# Side-chain swaps in a nanobody against a lipoprotein

The target is a lipoprotein, possibly a single domain of it.

Target sequence: MTHSTFSWKALLVTAALTLPTLAFAAEPAMTQNGLLVDHSGKTLYTFDKDADGKSVCKDQCATNWPPLKAESTDKSMGDWTVITRDDQTSQWAYKGKPVYTYKDDHKAGDKSGDGKGGAWHVIKP

Starting nanobody, numbered sequentially along the chain: DVQLVESGGGLVQAGGSLRLSCAASGFTFSSSNMYWGRQAPGKGREWVSGIFGESGNTAYASSVKGRFTISRDNAKNTLYLQMNNLKPEDTALYYCAKPVRGDGGRAGPGAEYYWGQGTQVTVSS

A model of the two together, with the target as the first chain:
């Protein structure tokens, strides 16, 4: 007689489907002292030469200013969207602007990239 | 083995305060980035706050900025979240987290984390 276990298994499956851990809704950044930082505390930047939601920072530029990496399956949330770079990798954008870290920022709170080349800026959300 | 055990949750009236604790073991606590996340009923898990191991800097989600304070006691291997001016919207299961790889390995939302089992906070109006 296996009838008694049939309906309880279905109820357990329904409870498992209500675990929203499958729908992680985390933004890619937090705010530290009024500035956007990644989840490692690295300061985030925009580049003035980027336009129309596209990154022009590639090759050596991207080595010095690593793009804030996204996965192609990441979904937009709030002011954050995902763009595709020329090399087919994914990058986060904030309010339509591609977002980067800076290679010479070595610890949380460093912001040595601000104002570089007159074109790199920290992000005040 | 990494263990994260949250405590200090409970039922509180709006405007009240709670202090959450997370007892940590199985890793070098003082050098690890540590985080609080939360999950409200029917919603995805979201970040609340982080404290960065090397700098000691702190970061907050915009929804809790100015009301919540993250701190750590390295002698006790304990992470804290002071929650003031609580609102019904703060009702959630609160988790502490650490990155699987030291300081977060891969920065950003795609990084893997150890999570505790959570402590429930319920804010009545």
């Amino acid at each position: 007689m296996t009838h008694s276990t049939f309906s309880w298994k279905a109820l357990l499956v329904t409870a498992a489907l209500t675990l929203p851990t499958l729908a992680f809704a985390a933004e890619p950044a937090m705010t530290q002292n009024g500035l956007l930082v990644d989840h490692s505390g690295k300061t985030l930047y925009t580049f003035d030469k980027d336009a129309d939601g596209k990154s022009v920072c590639k090759d050596q530029c991207a080595t010095n200013w690593p793009p804030l990496k996204a996965e192609s399956t990441d979904k937009s949330m709030g002011d954050w969207t995902v763009i595709t770079r020329d090399d087919q990798t994914s990058q986060w954008a904030y309010k339509g602007k591609p977002v980067y870290t800076y290679k010479d920022d070595h610890k949380a709170g460093d912001k040595s990239g601000d104002g570089k080349g007159g074109a790199w800026h920290v992000i005040k959300p | 083995d990494v263990q994260l055990v949250e405590s200090g949750g409970g039922l509180v009236q709006a405007g009240g305060s709670l202090r959450l604790s997370c007892a940590a073991s199985g890793f070098t606590f003082s050098s690890s980035n540590m985080y609080w996340g939360r999950q409200a009923p029917g919603k995805g898990r979201e970040w609340v706050s982080g404290i960065f191991g090397e700098s000691g800097n702190t970061a907050y989600a915009s929804s809790v900025k100015g009301r919540f304070t993250i701190s750590r006691d390295n002698a006790k291997n304990t992470l804290y979240l002071q929650m003031n001016n609580l609102k019904p919207e703060d009702t959630a299961l609160y988790y502490c987290a650490k990155p699987v790889r030291g300081d977060g390995g891969r920065a950003g939302p795609g990084a893997e984390y150890y999570w505790g089992q959570g402590t429930q906070v319920t804010v009545s109006s």

All structures and binding outcomes here come from prediction, and none has been measured.

## Tyrosine 35 to phenylalanine

In the prediction, swapping tyrosine 35 to phenylalanine seems to hurt binding severely. In the starting nanobody, Tyr35 of CDR1 rests against target Met30 and His39 and forms a hydrogen bond with the His39 backbone. With phenylalanine, the binder cannot be placed reliably on the target. The swap removes only the hydroxyl, which suggests that the hydrogen bond is an important anchor. The starting design remains the running best.

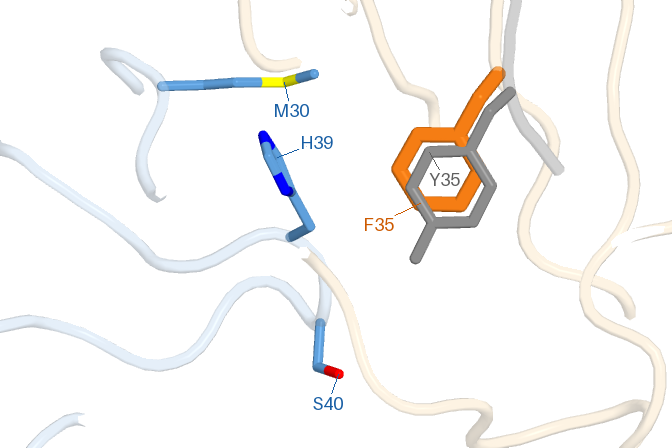
Tyrosine 35 to phenylalanine, with the old side chain in gray, the new one in orange, and target Met30, His39 and Ser40 in blue. In every panel, a dashed line is a polar contact in that particular model; only those that persist from model to model count as bonds in the text.

## Phenylalanine 52 to tryptophan

Phenylalanine 52 to tryptophan is predicted to be strongly unfavorable for binding. Phe52 of CDR2 lies against target Ser40, Gly41 and Ala108, whereas the tryptophan candidate yields no dependable complex. These small residues let a ring approach the target backbone closely, and the larger indole may not fit the same space.

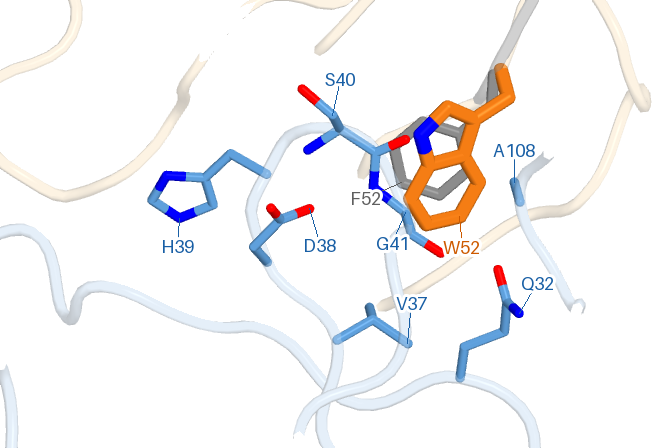
Phenylalanine 52 to tryptophan, laid onto the earlier design's pose, among target residues including Ser40, Gly41 and Ala108.

## Alanine 59 to leucine

Alanine 59 to leucine amounts to a large loss for modeled binding. The methyl group of Ala59 in CDR2 sits against target Met30, and with leucine the binder's placement becomes uncertain. Leucine suits a methionine neighbor chemically, so its size is the likelier problem.

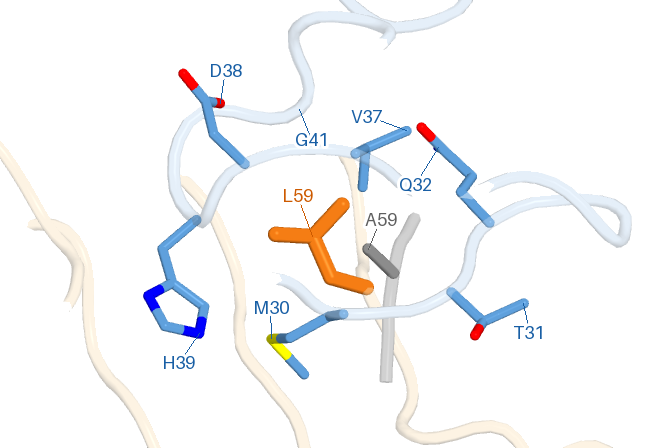
Alanine 59 to leucine, with target residues including Met30, Thr31, Gln32 and Val37.

## Threonine 58 to proline

The modeled complex suggests that threonine 58 to proline tightens binding relative to the running best. Thr58 of CDR2 only grazes target Gln32, and proline is similarly marginal beside Thr31 and Gln32. Its binder neighbor Ala59, however, gains contact with Gln32. Proline restricts the backbone and may hold this segment in a shape that fits the target. The swap is carried forward.

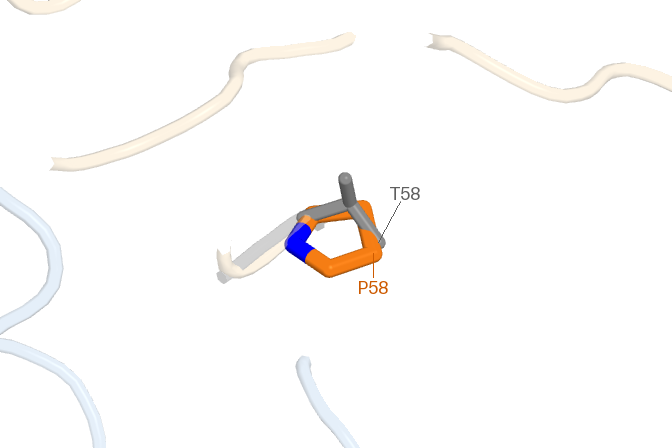
Threonine 58 to proline, with no target residue close enough to be drawn.

## Asparagine 33 to tyrosine

With asparagine 33 changed to tyrosine, predicted binding appears enhanced. Asn33 of CDR1 brushes target Ser40, and tyrosine extends that light contact to Ala108. The ring may cover the interface edge better, although such faint contacts explain little. This candidate becomes the running best.

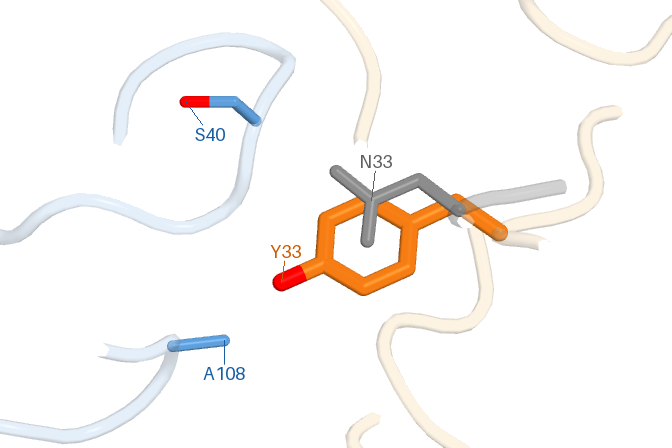
Asparagine 33 to tyrosine, with target Ser40 and Ala108.

## Proline 58 to leucine

According to the model, proline 58 to leucine likely diminishes binding. Leucine keeps the glancing contacts with target Thr31 and Gln32 and adds another with Asn33. Since no contact is lost, the cost plausibly comes from giving up proline's backbone constraint. The binder retains Pro58.

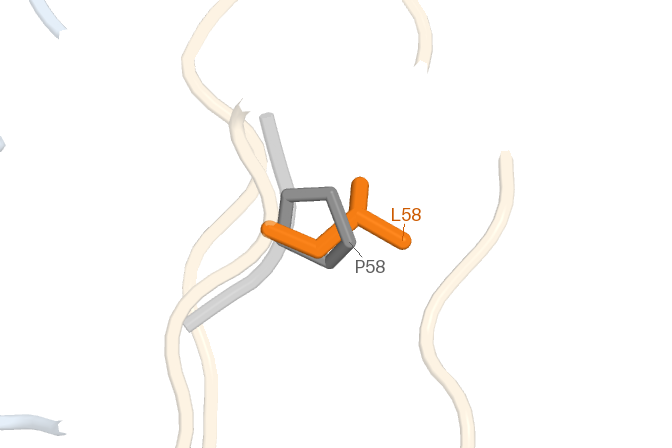
Proline 58 to leucine, with no target residue within drawing range.

## Tyrosine 33 to histidine and asparagine 57 to phenylalanine

Together, tyrosine 33 to histidine and asparagine 57 to phenylalanine seem to hurt predicted binding badly. His33 skims target His39 and Ser40, where tyrosine skimmed Ser40 and Ala108. In CDR2, Phe57 replaces a hydrogen bond to target Gln32 with packing against Gln32, Ala108 and Gly109.

Elsewhere, binder Trp47 and Trp115 gain contact with target Ala26 and Pro20, respectively, and the binder's Gly105 forms a backbone hydrogen bond with target Ser40. Binder Arg45 loses target Leu22. The added contacts do not account for the outcome, and neither swap can be blamed alone. Both are discarded.

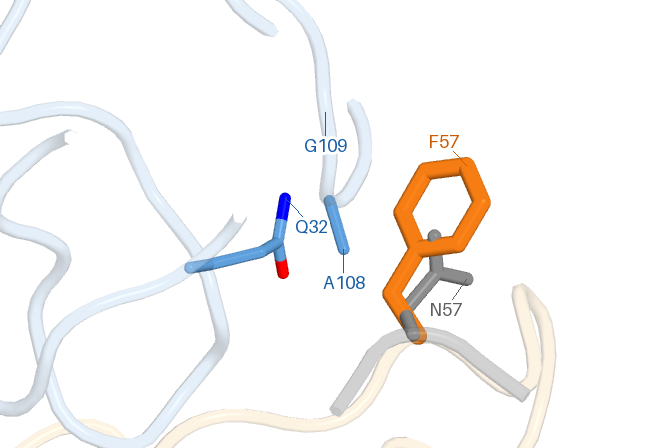
Asparagine 57 to phenylalanine, with target Gln32, Ala108 and Gly109.

## Alanine 59 to phenylalanine

Alanine 59 to phenylalanine is computed to be highly unfavorable for binding. In the running best, Ala59 nestles against target Met30 and Gln32, but no convincing complex emerges with the ring in its place. As with leucine, the space appears too tight for a large side chain.

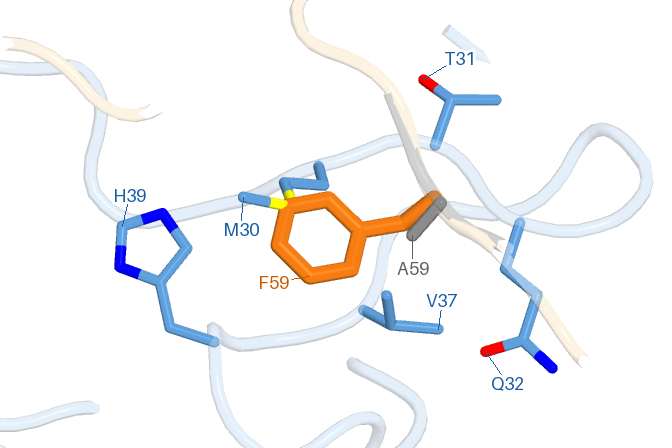
Alanine 59 to phenylalanine, laid onto the earlier design's pose, with target Met30, Thr31, Gln32, Val37 and His39.

## Methionine 34 to leucine and asparagine 57 to glycine

Methionine 34 to leucine with asparagine 57 to glycine represents a gain for predicted binding. Position 34 of CDR1 has no lasting target contact before or after. Gly57 gives up asparagine's hydrogen bond to target Gln32 and retains only a light touch, while binder Arg45 loses contact with target Leu22.

These contacts do not explain the gain. Glycine might ease a turn in CDR2, or leucine might improve the nanobody's internal packing, but the effects cannot be separated. Both swaps enter the running best.

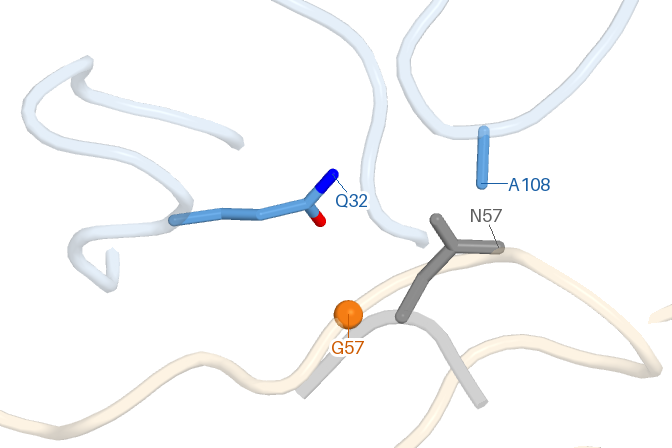
Asparagine 57 to glycine, with target Gln32 and Ala108.

## Proline 58 to lysine and proline 109 to alanine

The modeled complex suggests that proline 58 to lysine with proline 109 to alanine loosens binding. Lys58 stays loosely beside target Thr31 and Gln32 but no longer reaches Asn33. In CDR3, position 109 exchanges a faint contact with target Leu22 for one with Thr21. Both swaps free the backbone, which may matter more than these small shifts. Neither is kept.

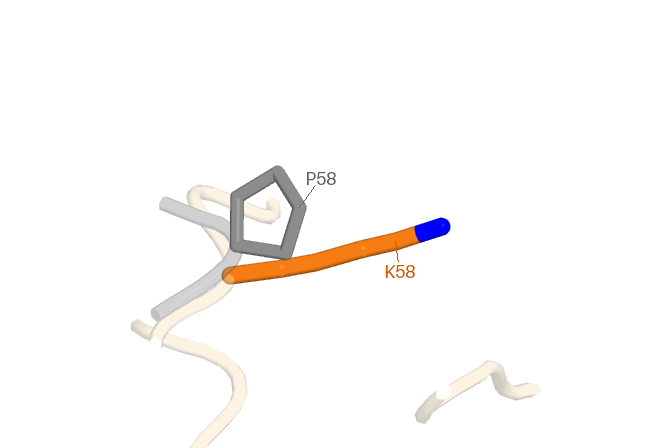
Proline 58 to lysine, with no target residue near enough to appear.

## Glycine 57 to serine and glycine 105 to leucine

In the presence of glycine 57 to serine and glycine 105 to leucine, modeled binding appears diminished. Ser57 turns a light contact with target Gln32 into a backbone hydrogen bond. Leu105 of CDR3 grazes target Lys42 and His106 as well as Ser40, which glycine already reached. Losing either glycine could strain a loop enough to outweigh these additions. The running best is unchanged.

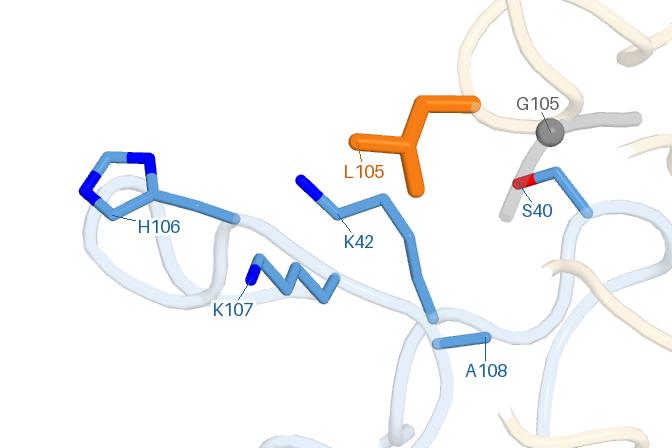
Glycine 105 to leucine, with target residues including Ser40, Lys42 and His106.

## Proline 109 to alanine

By the model's account, proline 109 to alanine likely has no appreciable effect on binding. Proline's marginal contact with target Leu22 disappears, and alanine finds no steady partner. This points to binder Lys58 as the likelier cause of the earlier loss when both prolines were replaced. The running best keeps Pro109.

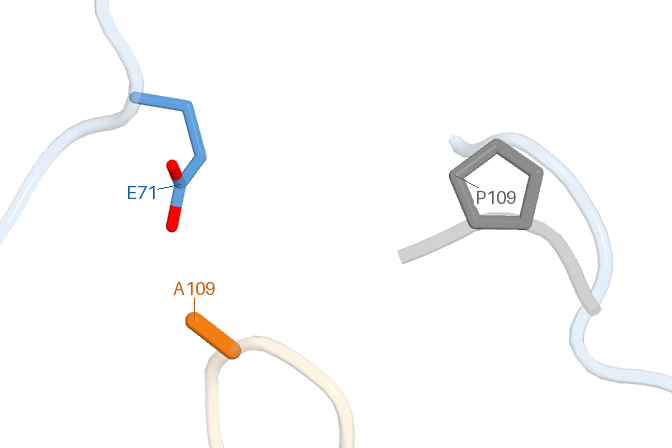
Proline 109 to alanine, with the old binder laid onto the new pose and target Glu71 drawn.

## Glycine 50 to alanine and glycine 105 to aspartate

Glycine 50 to alanine with glycine 105 to aspartate seems to help predicted binding. Gly50 of CDR2 scarcely reaches target Met30, whereas alanine packs against it, and binder Phe52 gains contact with target Val37. Asp105 loses glycine's slight contact with target Ser40 and makes no persistent replacement. A methyl filling a small hydrophobic gap is a plausible explanation, although a contribution from aspartate cannot be excluded. Both swaps are carried forward.

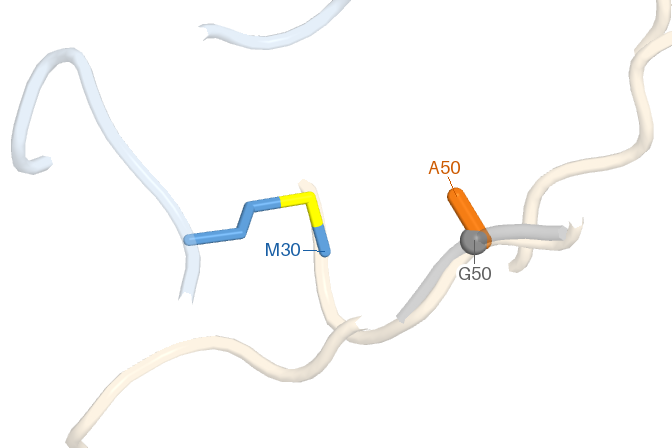
Glycine 50 to alanine, with target Met30.

## Tyrosine 33 to histidine and proline 58 to lysine

Tyrosine 33 to histidine with proline 58 to lysine is predicted to be unfavorable for binding. Tyr33 now rests against target Ser40, which histidine only brushes. Lys58 keeps proline's light contacts with target Thr31, Gln32 and Asn33. However, binder Phe52 loses target His39, and binder Gly57 loses the backbone hydrogen bond to Gln32 that it makes in the running best. CDR2 thus appears less well seated, possibly through either swap, and the pair is dropped.

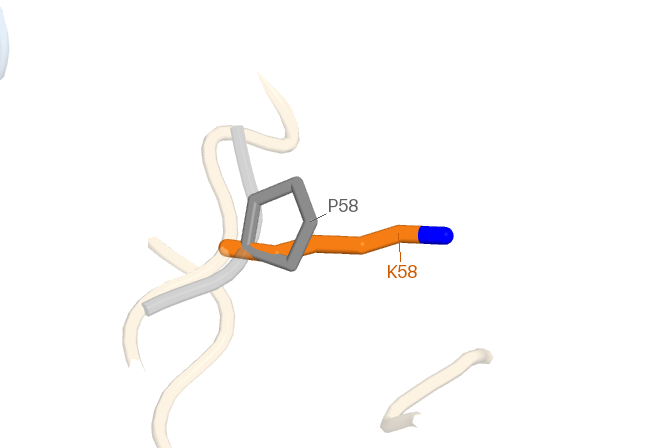
Proline 58 to lysine, with no target residue close enough to show.

## Alanine 59 to arginine and glycine 104 to serine

Alanine 59 to arginine with glycine 104 to serine is a large loss for computed binding. Beforehand, Ala59 lies against target Met30 and Gln32, and Gly104 of CDR3 skims target Ser40. Afterward, the binder has no reliable placement. Crowding by arginine would agree with the leucine and phenylalanine candidates at position 59, though serine may contribute. Neither swap is retained.

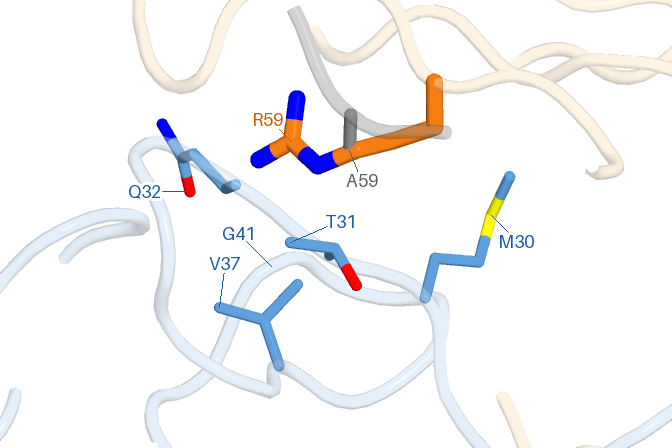
Alanine 59 to arginine, with target Met30, Thr31, Gln32, Val37 and Gly41.

## Alanine 59 to serine

The modeled complex suggests that alanine 59 to serine loosens binding relative to the running best. Serine still contacts target Met30 and Gln32, but the binder shifts on the target. The penalty is milder than with bulky residues, perhaps because serine nearly fits but brings a hydroxyl into a site better suited to a methyl. Ala59 stays.

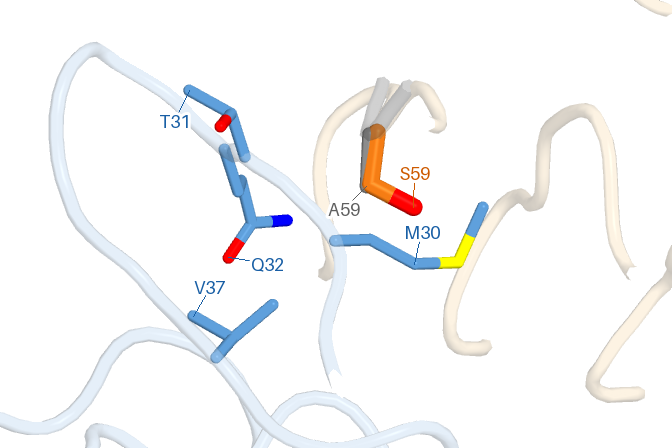
Alanine 59 to serine, with target Met30, Thr31, Gln32 and Val37.

## The final design and what the predictions favor

The overall best design combines asparagine 33 to tyrosine, methionine 34 to leucine, glycine 50 to alanine, asparagine 57 to glycine, threonine 58 to proline and glycine 105 to aspartate. Its interface is modeled with confidence, and its predicted binding is far better than that of the start.

Final sequence: DVQLVESGGGLVQAGGSLRLSCAASGFTFSSSYLYWGRQAPGKGREWVSAIFGESGGPAYASSVKGRFTISRDNAKNTLYLQMNNLKPEDTALYYCAKPVRGDGDRAGPGAEYYWGQGTQVTVSS

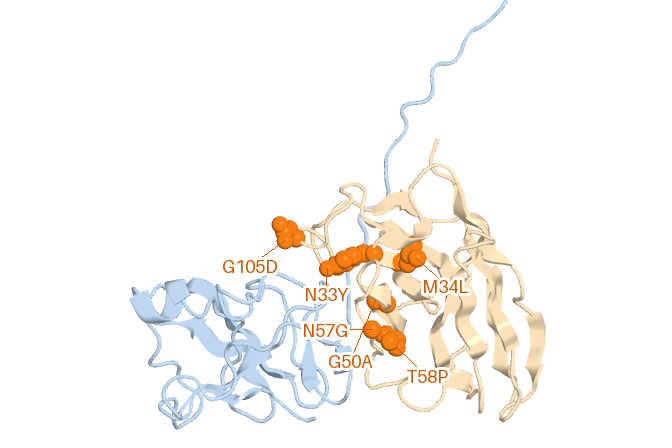
The whole final complex, with the target in pale blue, the binder in pale orange and the side chains that differ from the start as orange spheres.

The predictions favor a close fit around the target's Met30 to Gln32 strand and His39 to Gly41 loop. On the binder, Tyr35 bonds to the loop's backbone, Trp47 and Phe52 span both elements, and Ala50 and Ala59 place methyl groups against target Met30. The nanobody framework adds backbone hydrogen bonds, from Arg45 to target Ala23 and Ala25 and from Tyr60 to target Thr31, although no swap tests them.

The clearest preferences in the binder are for tyrosine at 35, phenylalanine at 52, a small nonpolar residue at 59, proline at 58 and tyrosine at 33. Leu34, Ala50, Gly57 and Asp105 are supported only as members of pairs, and position 109 tolerates alanine. The predictions argue against removing the hydroxyl at 35, enlarging the ring at 52, relaxing the backbone at 58, and adding bulk or polarity at 59.